# Mutational analysis of a nanobody designed against a Bacillus carrier domain-containing protein

Target sequence: MKEIKERIINTLVDASEGALDREIIVQVNDDINALSLNSLTIIRWLVNMEDEFDVEFDMEKVVLQDKLIDSFEKLTDYIQNHN

Starting nanobody (VHH) sequence: EVQLVESGGGVVQPGGSLRLSCAASGFTSGIYFEYWYRQAAGIERELIASINYIGRTRYVKSVKGRFTISRDNSENTMYLQMNSLRAEDTGLYYCAKLVFYVLPDGSGNVIPYRYWGQGTLVTVSS

Structure prediction before any mutation:
């Protein structure tokens, strides 16, 4: 089985437009806050994940202060429960 | 002044079609997400269709294949084409626009605003 987390990381690499690579992202383990993503990168990332996984995010809630994007585990759970 | 104005609602028979419009004015540059919601009597407003800033669309299962969201950038207007209408589609239909304004300080941070139209009534009745 392909790990959903690896696909999530690929969408983040793409959203960062060269600022992050997989090696940096993997080193934060499950603490996405350690990456210090700006809002614009988060918006691109959410849109990339919506396309990759055919899910919908509440963009305003998630971009502002939702804990959903603090953790790859939380993101994986969300995606599995919303297809 | 920022405004969204819906139009195109009305009374149709089951199996009929309507095209709703959402005309936007007063918006400046930003990253836009656009939505249609509907509200039946006694029920919370529900999201039924969306179009994101890159033009990808999504629909809830109950309308997928029957409703189509689209946008005409030259007229700043979003549409909802509703085909094969059913009695359960009766309700007040709202457009909404979520705008992320990019701060001019180069930080990559944004300020979000959500705007709503007044609603347009769709009644599907034989």
């Amino acid at each position: 089985m392909k790990e959903i987390k690896e696909r999530i990381i690929n969408t983040l690499v793409d959203a960062s437009e060269g600022a992050l690579d997989r090696e940096i992202i993997v080193q934060v383990n499950d603490d996405i806050n350690a990456l210090s993503l700006n809002s614009l990168t988060i918006i691109r990332w959410l849109v990339n994940m919506e396309d990759e996984f055919d899910v919908e995010f509440d963009m305003e809630k998630v971009v502002l202060q939702d804990k959903l994007i603090d953790s790859f585990e939380k993101l994986t759970d969300y995606i599995q429960n919303h297809n | 002044e920022v405004q969204l104005v819906e139009s195109g609602g009305g009374v149709v028979q089951p199996g009929g079609s309507l095209r709703l419009s959402c005309a936007a004015s007063g918006f400046t540059s930003g990253i836009y997400f656009e939505y249609w919601y509907r509200q039946a009597a006694g029920i919370e407003r529900e999201l039924i269709a969306s179009i994101n800033y890159i033009g990808r669309t999504r629909y809830v299962k109950s309308v997928k294949g029957r409703f189509t969201i689209s946008r005409d950038n030259s007229e700043n207007t979003m549409y909802l084409q509703m085909n094969s209408l059913r009695a359960e589609d009766t309700g007040l239909y709202y457009c909404a626009k979520l705008v992320f304004y990019v701060l001019p300080d180069g930080s990559g941070n944004v300020i979000p605003y959500r705007y709503w139209g007044q609603g347009t009534l769709v009644t599907v009745s034989s």

The target was a carrier domain-containing protein from Bacillus, of which this sequence may represent a single domain. The binding site was largely helical. It combined a hydrophobic surface, including target L40, I42, I43, L46, V47, M59, V63 and L64, with the acidic residues E50, D51, D54, E56 and E60. Loops of the target contributed L37 and N38, as well as the stretch from D54 to E56.

In the starting design, CDR1 of the nanobody lay against target I43, V47 and M59. CDR2 met target V47 and the acidic residues from D51 to E56, while CDR3 reached from target S39 across to E60 and L64. Each variant was made from, and compared with, the best design available at that point, termed the parent. All structures, and all gains, losses and neutral effects, were computed rather than measured.

## 1. F to V at position 33

In CDR1 of the parent, F33 rested against target I43, V47 and M59. The variant with valine at this position showed reduced predicted binding to the target and was discarded. It could not be placed reliably on the target, so its contacts were unknown. Valine is hydrophobic but much shorter than phenylalanine, and it probably could not span the surface that the ring had covered.

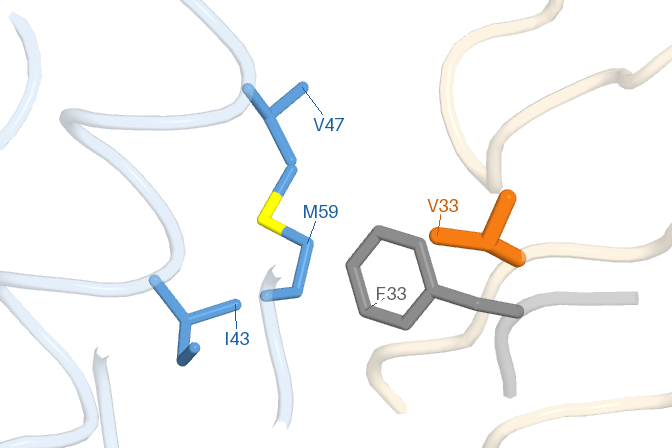
F to V at position 33, with the old side chain in gray, the new one in orange and target I43, V47 and M59 in blue. Only one of the repeated predictions is pictured each time, with dashes for its possible hydrogen bonds; the discussion ignores those that don't recur across predictions.

## 2. S to N at position 50

S50 in CDR2, which only grazed target E56, was replaced by asparagine. According to the predictions, this mutation was likely a wash, and serine was retained. The new amide formed a hydrogen bond with target E56. Polar groups must give up water in order to pair, which may explain why the added bond brought no clear benefit.

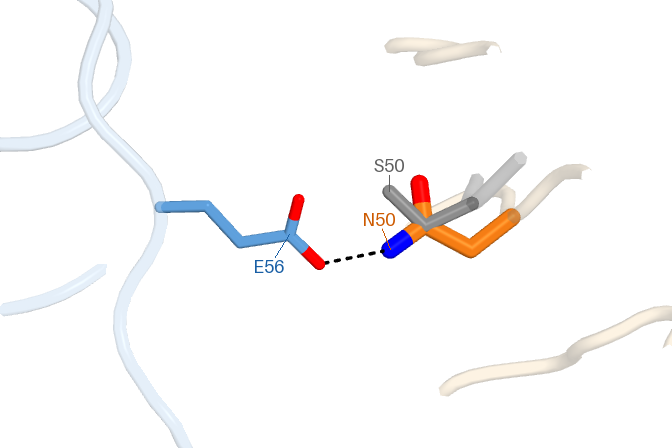
S to N at position 50, shown with target E56.

## 3. L to R at position 98

Arginine was introduced in place of CDR3 residue L98, which lay against target M59 and E60. The mutation was predicted to disfavor complex formation strongly and was not kept. No dependable model of the complex emerged. Although target E60 offered a possible charge partner, the result suggested that a long, charged side chain was a poor substitute for leucine beside the nonpolar target M59.

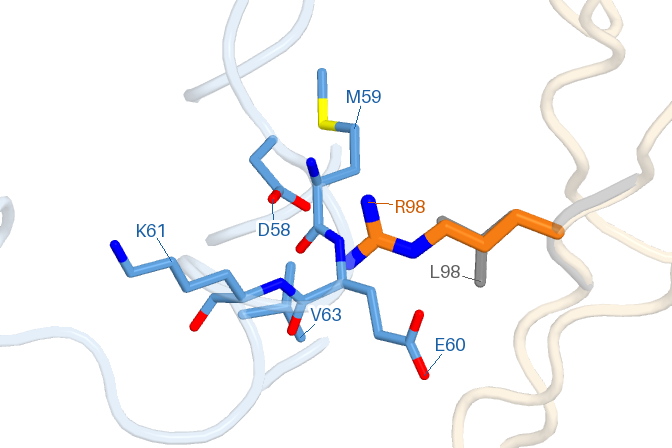
L to R at position 98, with the variant superimposed on the parent's pose and target D58, M59, E60, K61 and V63 drawn.

## 4. L to Y at position 98

The same leucine, in contact with target M59 and E60, was next changed to tyrosine. Relative to the parent, predicted binding deteriorated, and leucine stayed. The binding mode of this variant was also uncertain. Taken together, the arginine and tyrosine results implied that the position suited a compact aliphatic side chain better than a larger one with a polar end.

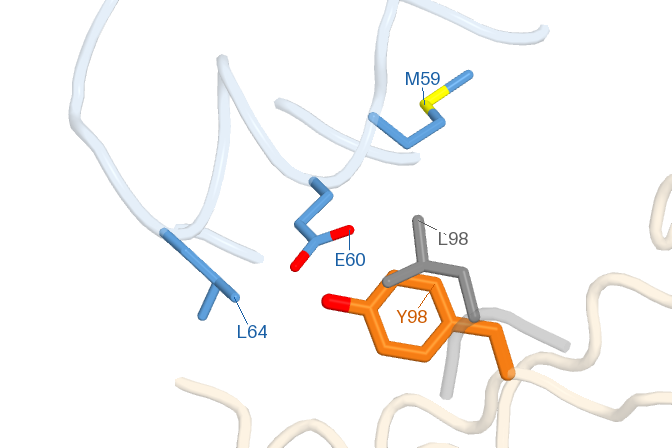
L to Y at position 98, shown with target M59, E60 and L64.

## 5. S to P at position 107

S107 in CDR3 made only marginal contact with target N38. Its mutation to proline seemed to help binding in the predictions, and this variant became the parent.

The proline settled against target S36, and contacts shifted elsewhere. Nanobody R58 gained a salt bridge with target D51 and exchanged a hydrogen bond to the backbone of target D54 for one to that of E50. Nanobody F100 gained contact with target L46 and lost V63, while nanobody L98 no longer packed against target E60. The benefit may have come from this broader adjustment of the interface as much as from the proline's own contact.

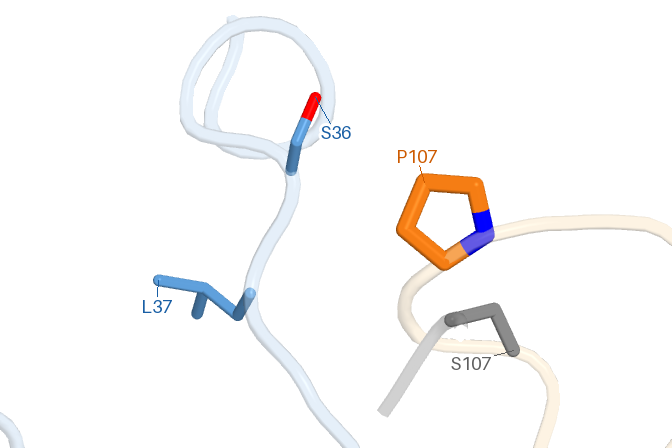
S to P at position 107, with the earlier nanobody superimposed on the new pose and target S36 and L37 drawn.

## 6. R to Q at position 114

R114 in CDR3 formed a salt bridge with target E60. The glutamine variant showed greatly reduced predicted binding and was rejected. Glutamine only brushed target E60 and L64. Being shorter and uncharged, it could not reproduce the ion pair, and the size of the loss suggested that this pairing was an important anchor for CDR3.

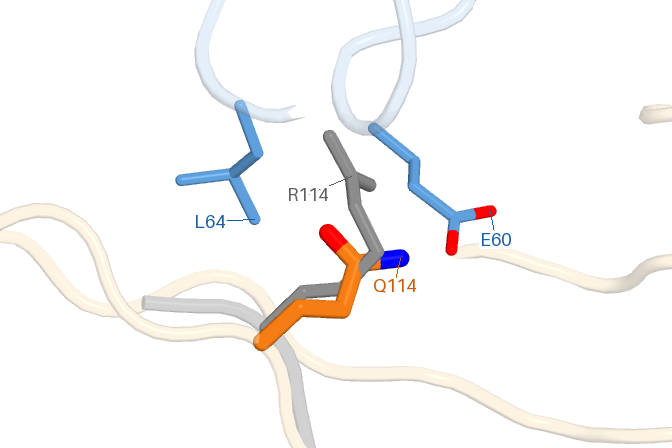
R to Q at position 114, with the earlier nanobody superimposed on the new pose and target E60 and L64 drawn.

## 7. Y to P at position 35

Y35 in CDR1, which had only glancing contact with target E56 and M59, was changed to proline. The predictions marked this as a likely major setback, and tyrosine was retained. The variant had no well-defined position on the target. Proline lacks a backbone amide hydrogen and fits poorly in most β-strands, so removing the aromatic ring in its favor may have disturbed the nanobody's own structure.

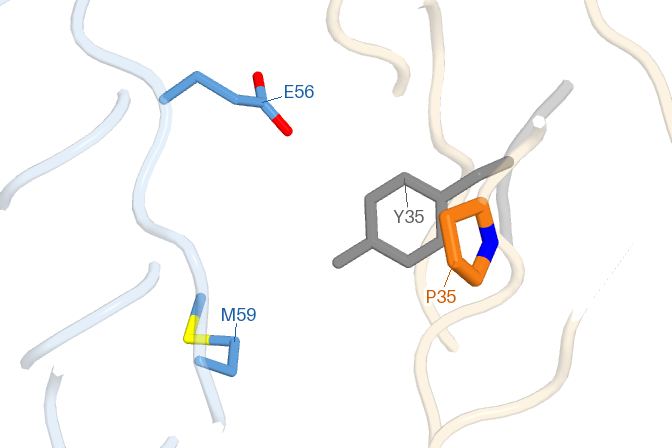
Y to P at position 35, shown with target E56 and M59.

## 8. I to R at position 54

I54 in CDR2 lay against target V47 and was replaced by arginine. The mutation was predicted to leave complex formation essentially unaffected and was not carried forward. Arginine preserved the contact with target V47 while adding a hydrogen bond to target N48 and a salt bridge with D51. The cost of ordering and desolvating a flexible side chain may have offset these additions, particularly as nanobody R56 and R58 already paired with target D51.

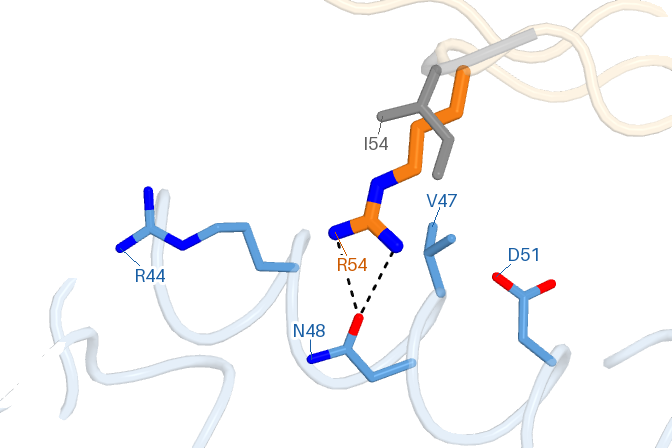
I to R at position 54, shown with target R44, V47, N48 and D51.

## 9. N to K at position 52

Lysine was substituted for N52, a CDR2 residue that scarcely reached target V47. Relative to the parent, predicted binding improved, and K52 was carried forward together with P107.

The lysine packed against target V47 and formed salt bridges with target E50 and E56, although nanobody F100 and P112 lost contact with target M59. Lysine appeared well suited to this boundary between hydrophobic and acidic surfaces, since its methylene groups could cover the valine while its amino group reached the carboxylates.

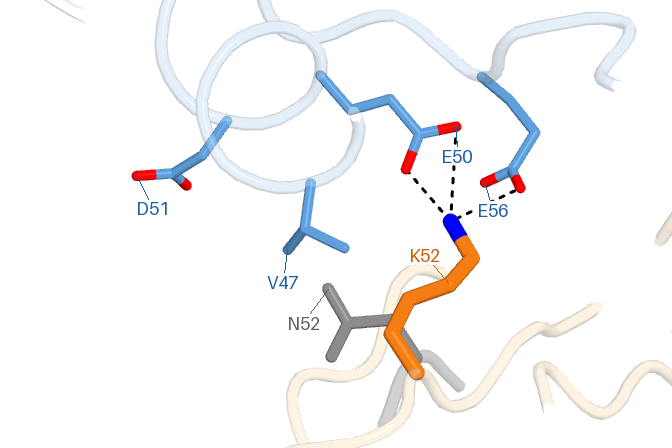
N to K at position 52, shown with target V47, E50, D51 and E56.

## 10. V to W at position 110

In the new parent, V110 of CDR3 sat against target S39. Its mutation to tryptophan seemed to hurt modelled binding, so valine was kept. The indole contacted target I42 and I43, but nanobody G108 lost its backbone hydrogen bond with target L37, and nanobody Y53 moved from target V47 to L40. Accommodating the large ring probably displaced interactions worth more than the hydrophobic contact it added.

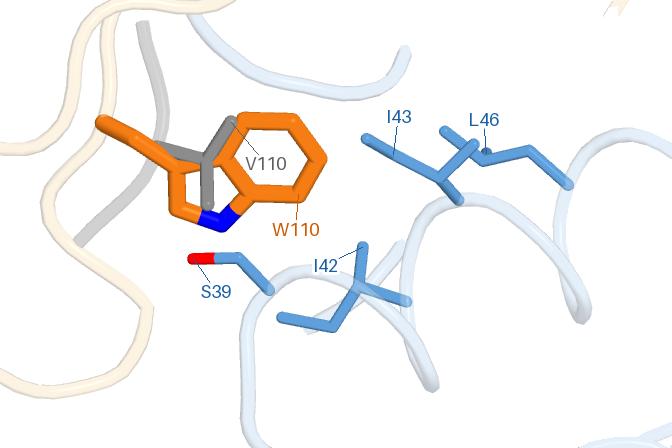
V to W at position 110, shown with target S39, I42, I43 and L46.

## 11. Y to R at position 35

Nanobody Y35, still at the fringe of target E56 and M59, was changed to arginine. This variant showed sharply reduced predicted binding and was discarded. Its arrangement on the target could not be established. Because proline and arginine were both so damaging at a position with little direct contact, the common cause was plausibly the loss of an aromatic ring that supported the nanobody's binding face.

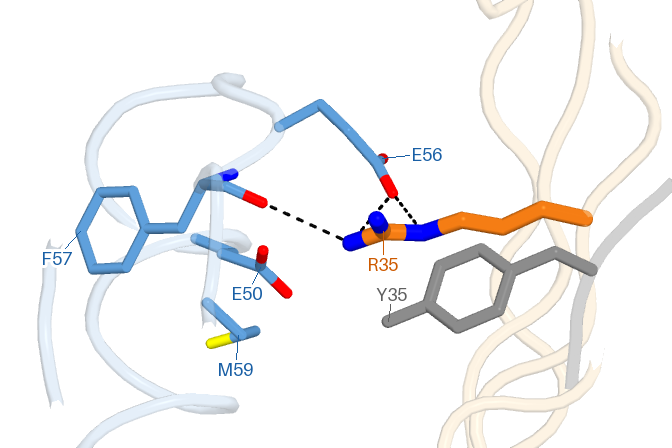
Y to R at position 35, shown with target E50, E56, F57 and M59.

## 12. Y to D at position 32

Y32 in CDR1 had no persistent contact with the target and was replaced by aspartate. The mutation was computed to be roughly neutral, and the parent was unchanged. Aspartate did not engage the target either. The position probably lay far enough from the interface to tolerate a negative charge despite the acidity of the site.

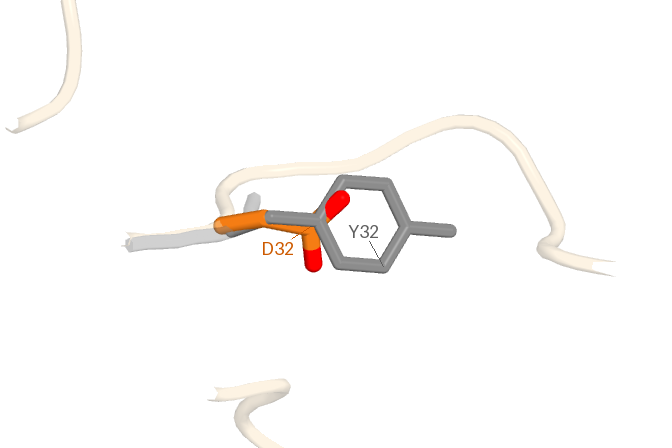
Y to D at position 32, with no target residue near enough to be drawn.

## 13. P to G at position 107

Nanobody P107, which in this parent only skimmed target S36, L37 and N38, was changed to glycine. In the predictions, the mutation likely left complex formation unaffected, and proline remained. Glycine lightly touched target L37. Nanobody G108 lost its backbone hydrogen bond to that residue, while nanobody V102 gained contact with target S39. Since flexible glycine did about as well as proline, rigidity alone was unlikely to explain the earlier gain over serine. Both residues are common in turns, and either may have suited the bend of this loop.

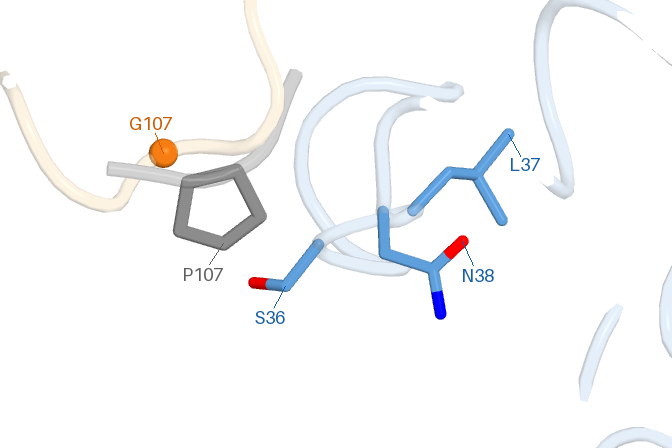
P to G at position 107, shown with target S36, L37 and N38.

## 14. V to I at position 102

V102 in CDR3, in slight contact with target S39, was lengthened to isoleucine. Relative to the parent, predicted binding persisted almost unchanged, and the mutation was not adopted. Isoleucine fitted more closely against target S39, but an extra methyl group beside a small polar residue presumably buried too little hydrophobic surface to matter.

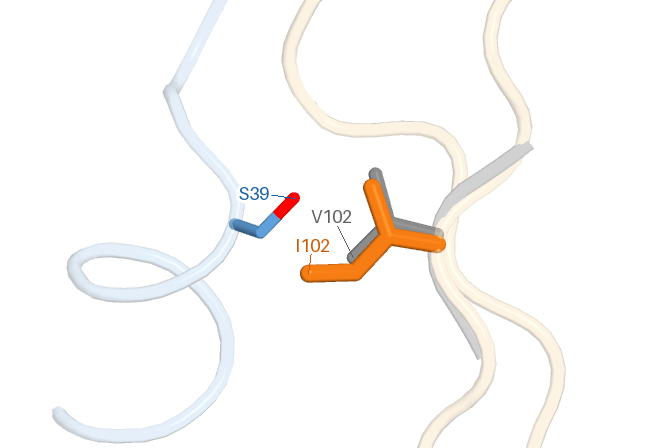
V to I at position 102, shown with target S39.

## 15. R to N at position 58

R58 in CDR2 formed salt bridges with target D54 and E56 and lay along target V55 and E56. Replacing it with asparagine appeared to weaken predicted binding, and arginine was retained. Asparagine made only faint contact with target V55 and E56, and the salt bridges disappeared. This acidic loop seemed to call for the reach and positive charge that arginine supplied.

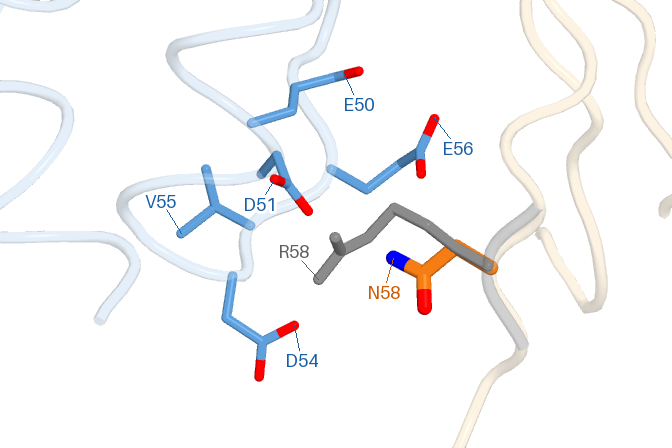
R to N at position 58, shown with target E50, D51, D54, V55 and E56.

## 16. I to T at position 54

Nanobody I54, which by this stage had no stable contact with the target, was changed to threonine. The variant showed improved predicted binding and became the parent, retaining K52 and P107. Threonine only grazed target V47, so the contacts did not explain the gain. A small polar residue may have been easier to accommodate here than isoleucine or arginine, although arginine had been tested in a different parent.

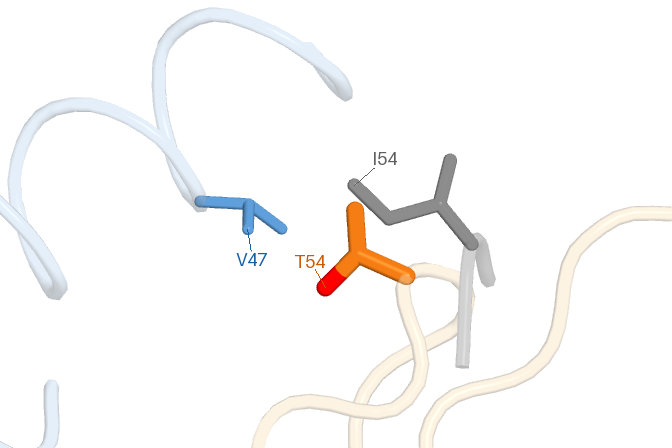
I to T at position 54, shown with target V47.

## 17. G to I at position 108

G108 in CDR3, whose backbone was hydrogen-bonded to that of target L37, was replaced by isoleucine. This was likely a wash for predicted binding, and glycine was kept. In place of the hydrogen bond, isoleucine packed against target I42 and I69. Nanobody V102 and P107 gained contacts with target S39 and N33, respectively, whereas nanobody I111 lost target L64. The loop appeared to have traded one set of interactions for another of similar value.

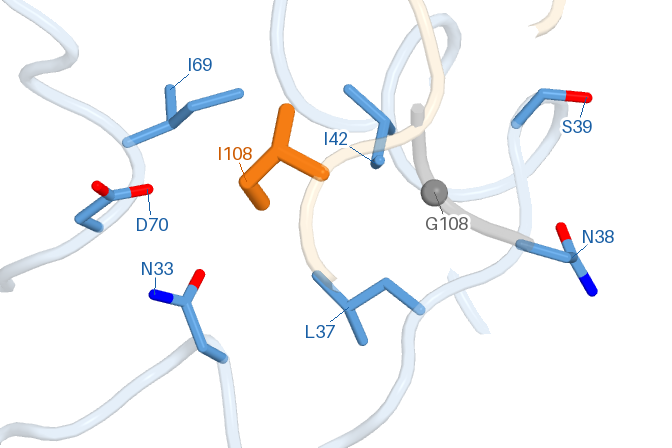
G to I at position 108, shown with target N33, L37, N38, S39, I42, I69 and D70.

## 18. V to N at position 102

Asparagine was introduced at nanobody V102, which lay just within reach of target S39. The mutation was expected to leave complex formation largely unaffected and was not retained. Asparagine formed a hydrogen bond with target S39, while nanobody I111 lost its contact with target L64. The similar results for valine, isoleucine and asparagine suggested that little depended on this side chain.

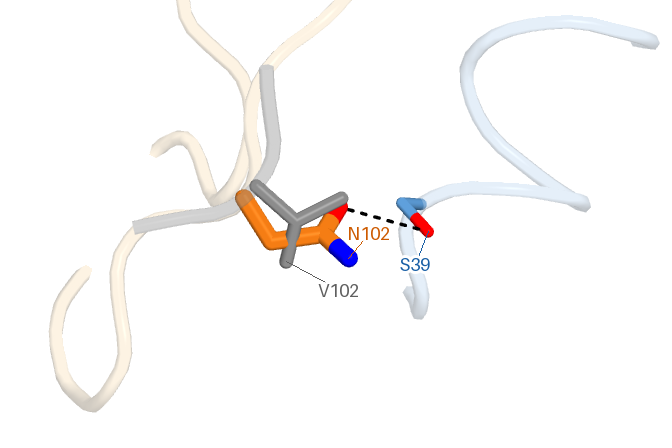
V to N at position 102, shown with target S39.

## The final design and the preferences of the target

The best design overall had the sequence: EVQLVESGGGVVQPGGSLRLSCAASGFTSGIYFEYWYRQAAGIERELIASIKYTGRTRYVKSVKGRFTISRDNSENTMYLQMNSLRAEDTGLYYCAKLVFYVLPDGPGNVIPYRYWGQGTLVTVSS

It carried S to P at position 107, N to K at position 52 and I to T at position 54. Its predicted binding was far better than that of the starting nanobody, and its interface was modelled with confidence.

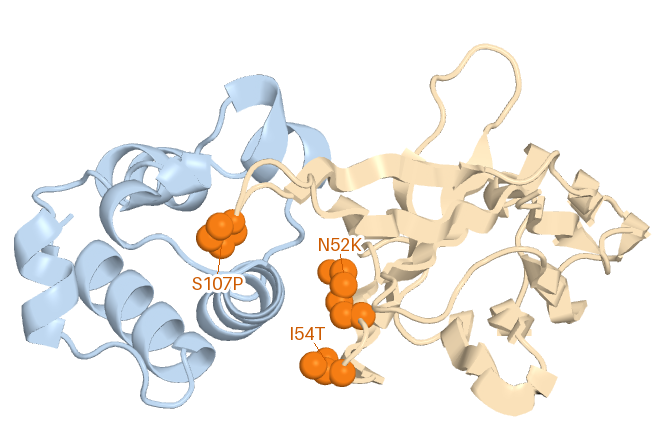
The whole final complex, with the target in pale blue, the nanobody in pale orange and the side chains that differ from the start as orange spheres.

The predictions favored a binder that covered the hydrophobic center of the site with nonpolar side chains of suitable size. Nanobody F33 spanned target I43, V47 and M59, and nanobody L98 met target M59. An aromatic ring was preferred at the former position and a compact aliphatic group at the latter. Nanobody Y53, F100, I111 and P112 extended this packing, although none was tested by mutation.

Around that center, the predictions favored long, positively charged side chains facing the target's acidic residues. Nanobody K52 paired with target E50 and E56, R58 with target D51 and D54, and R114 with target E60, while the untested R56 also met target D51. At the margins of the nanobody's binding face, threonine was preferred at position 54 and proline or glycine served at 107, whereas positions 32, 102 and 108 tolerated the mutations tried.

The predictions argued against shrinking nanobody F33, placing larger polar residues at 98, introducing tryptophan at 110, or removing the charge at 58 and especially at 114. They also strongly favored keeping Y35, despite its slight contact with the target. Additional contacts were not sufficient in themselves, since the new polar bonds made by mutations at positions 50, 54 and 102 left predicted binding about where it had been.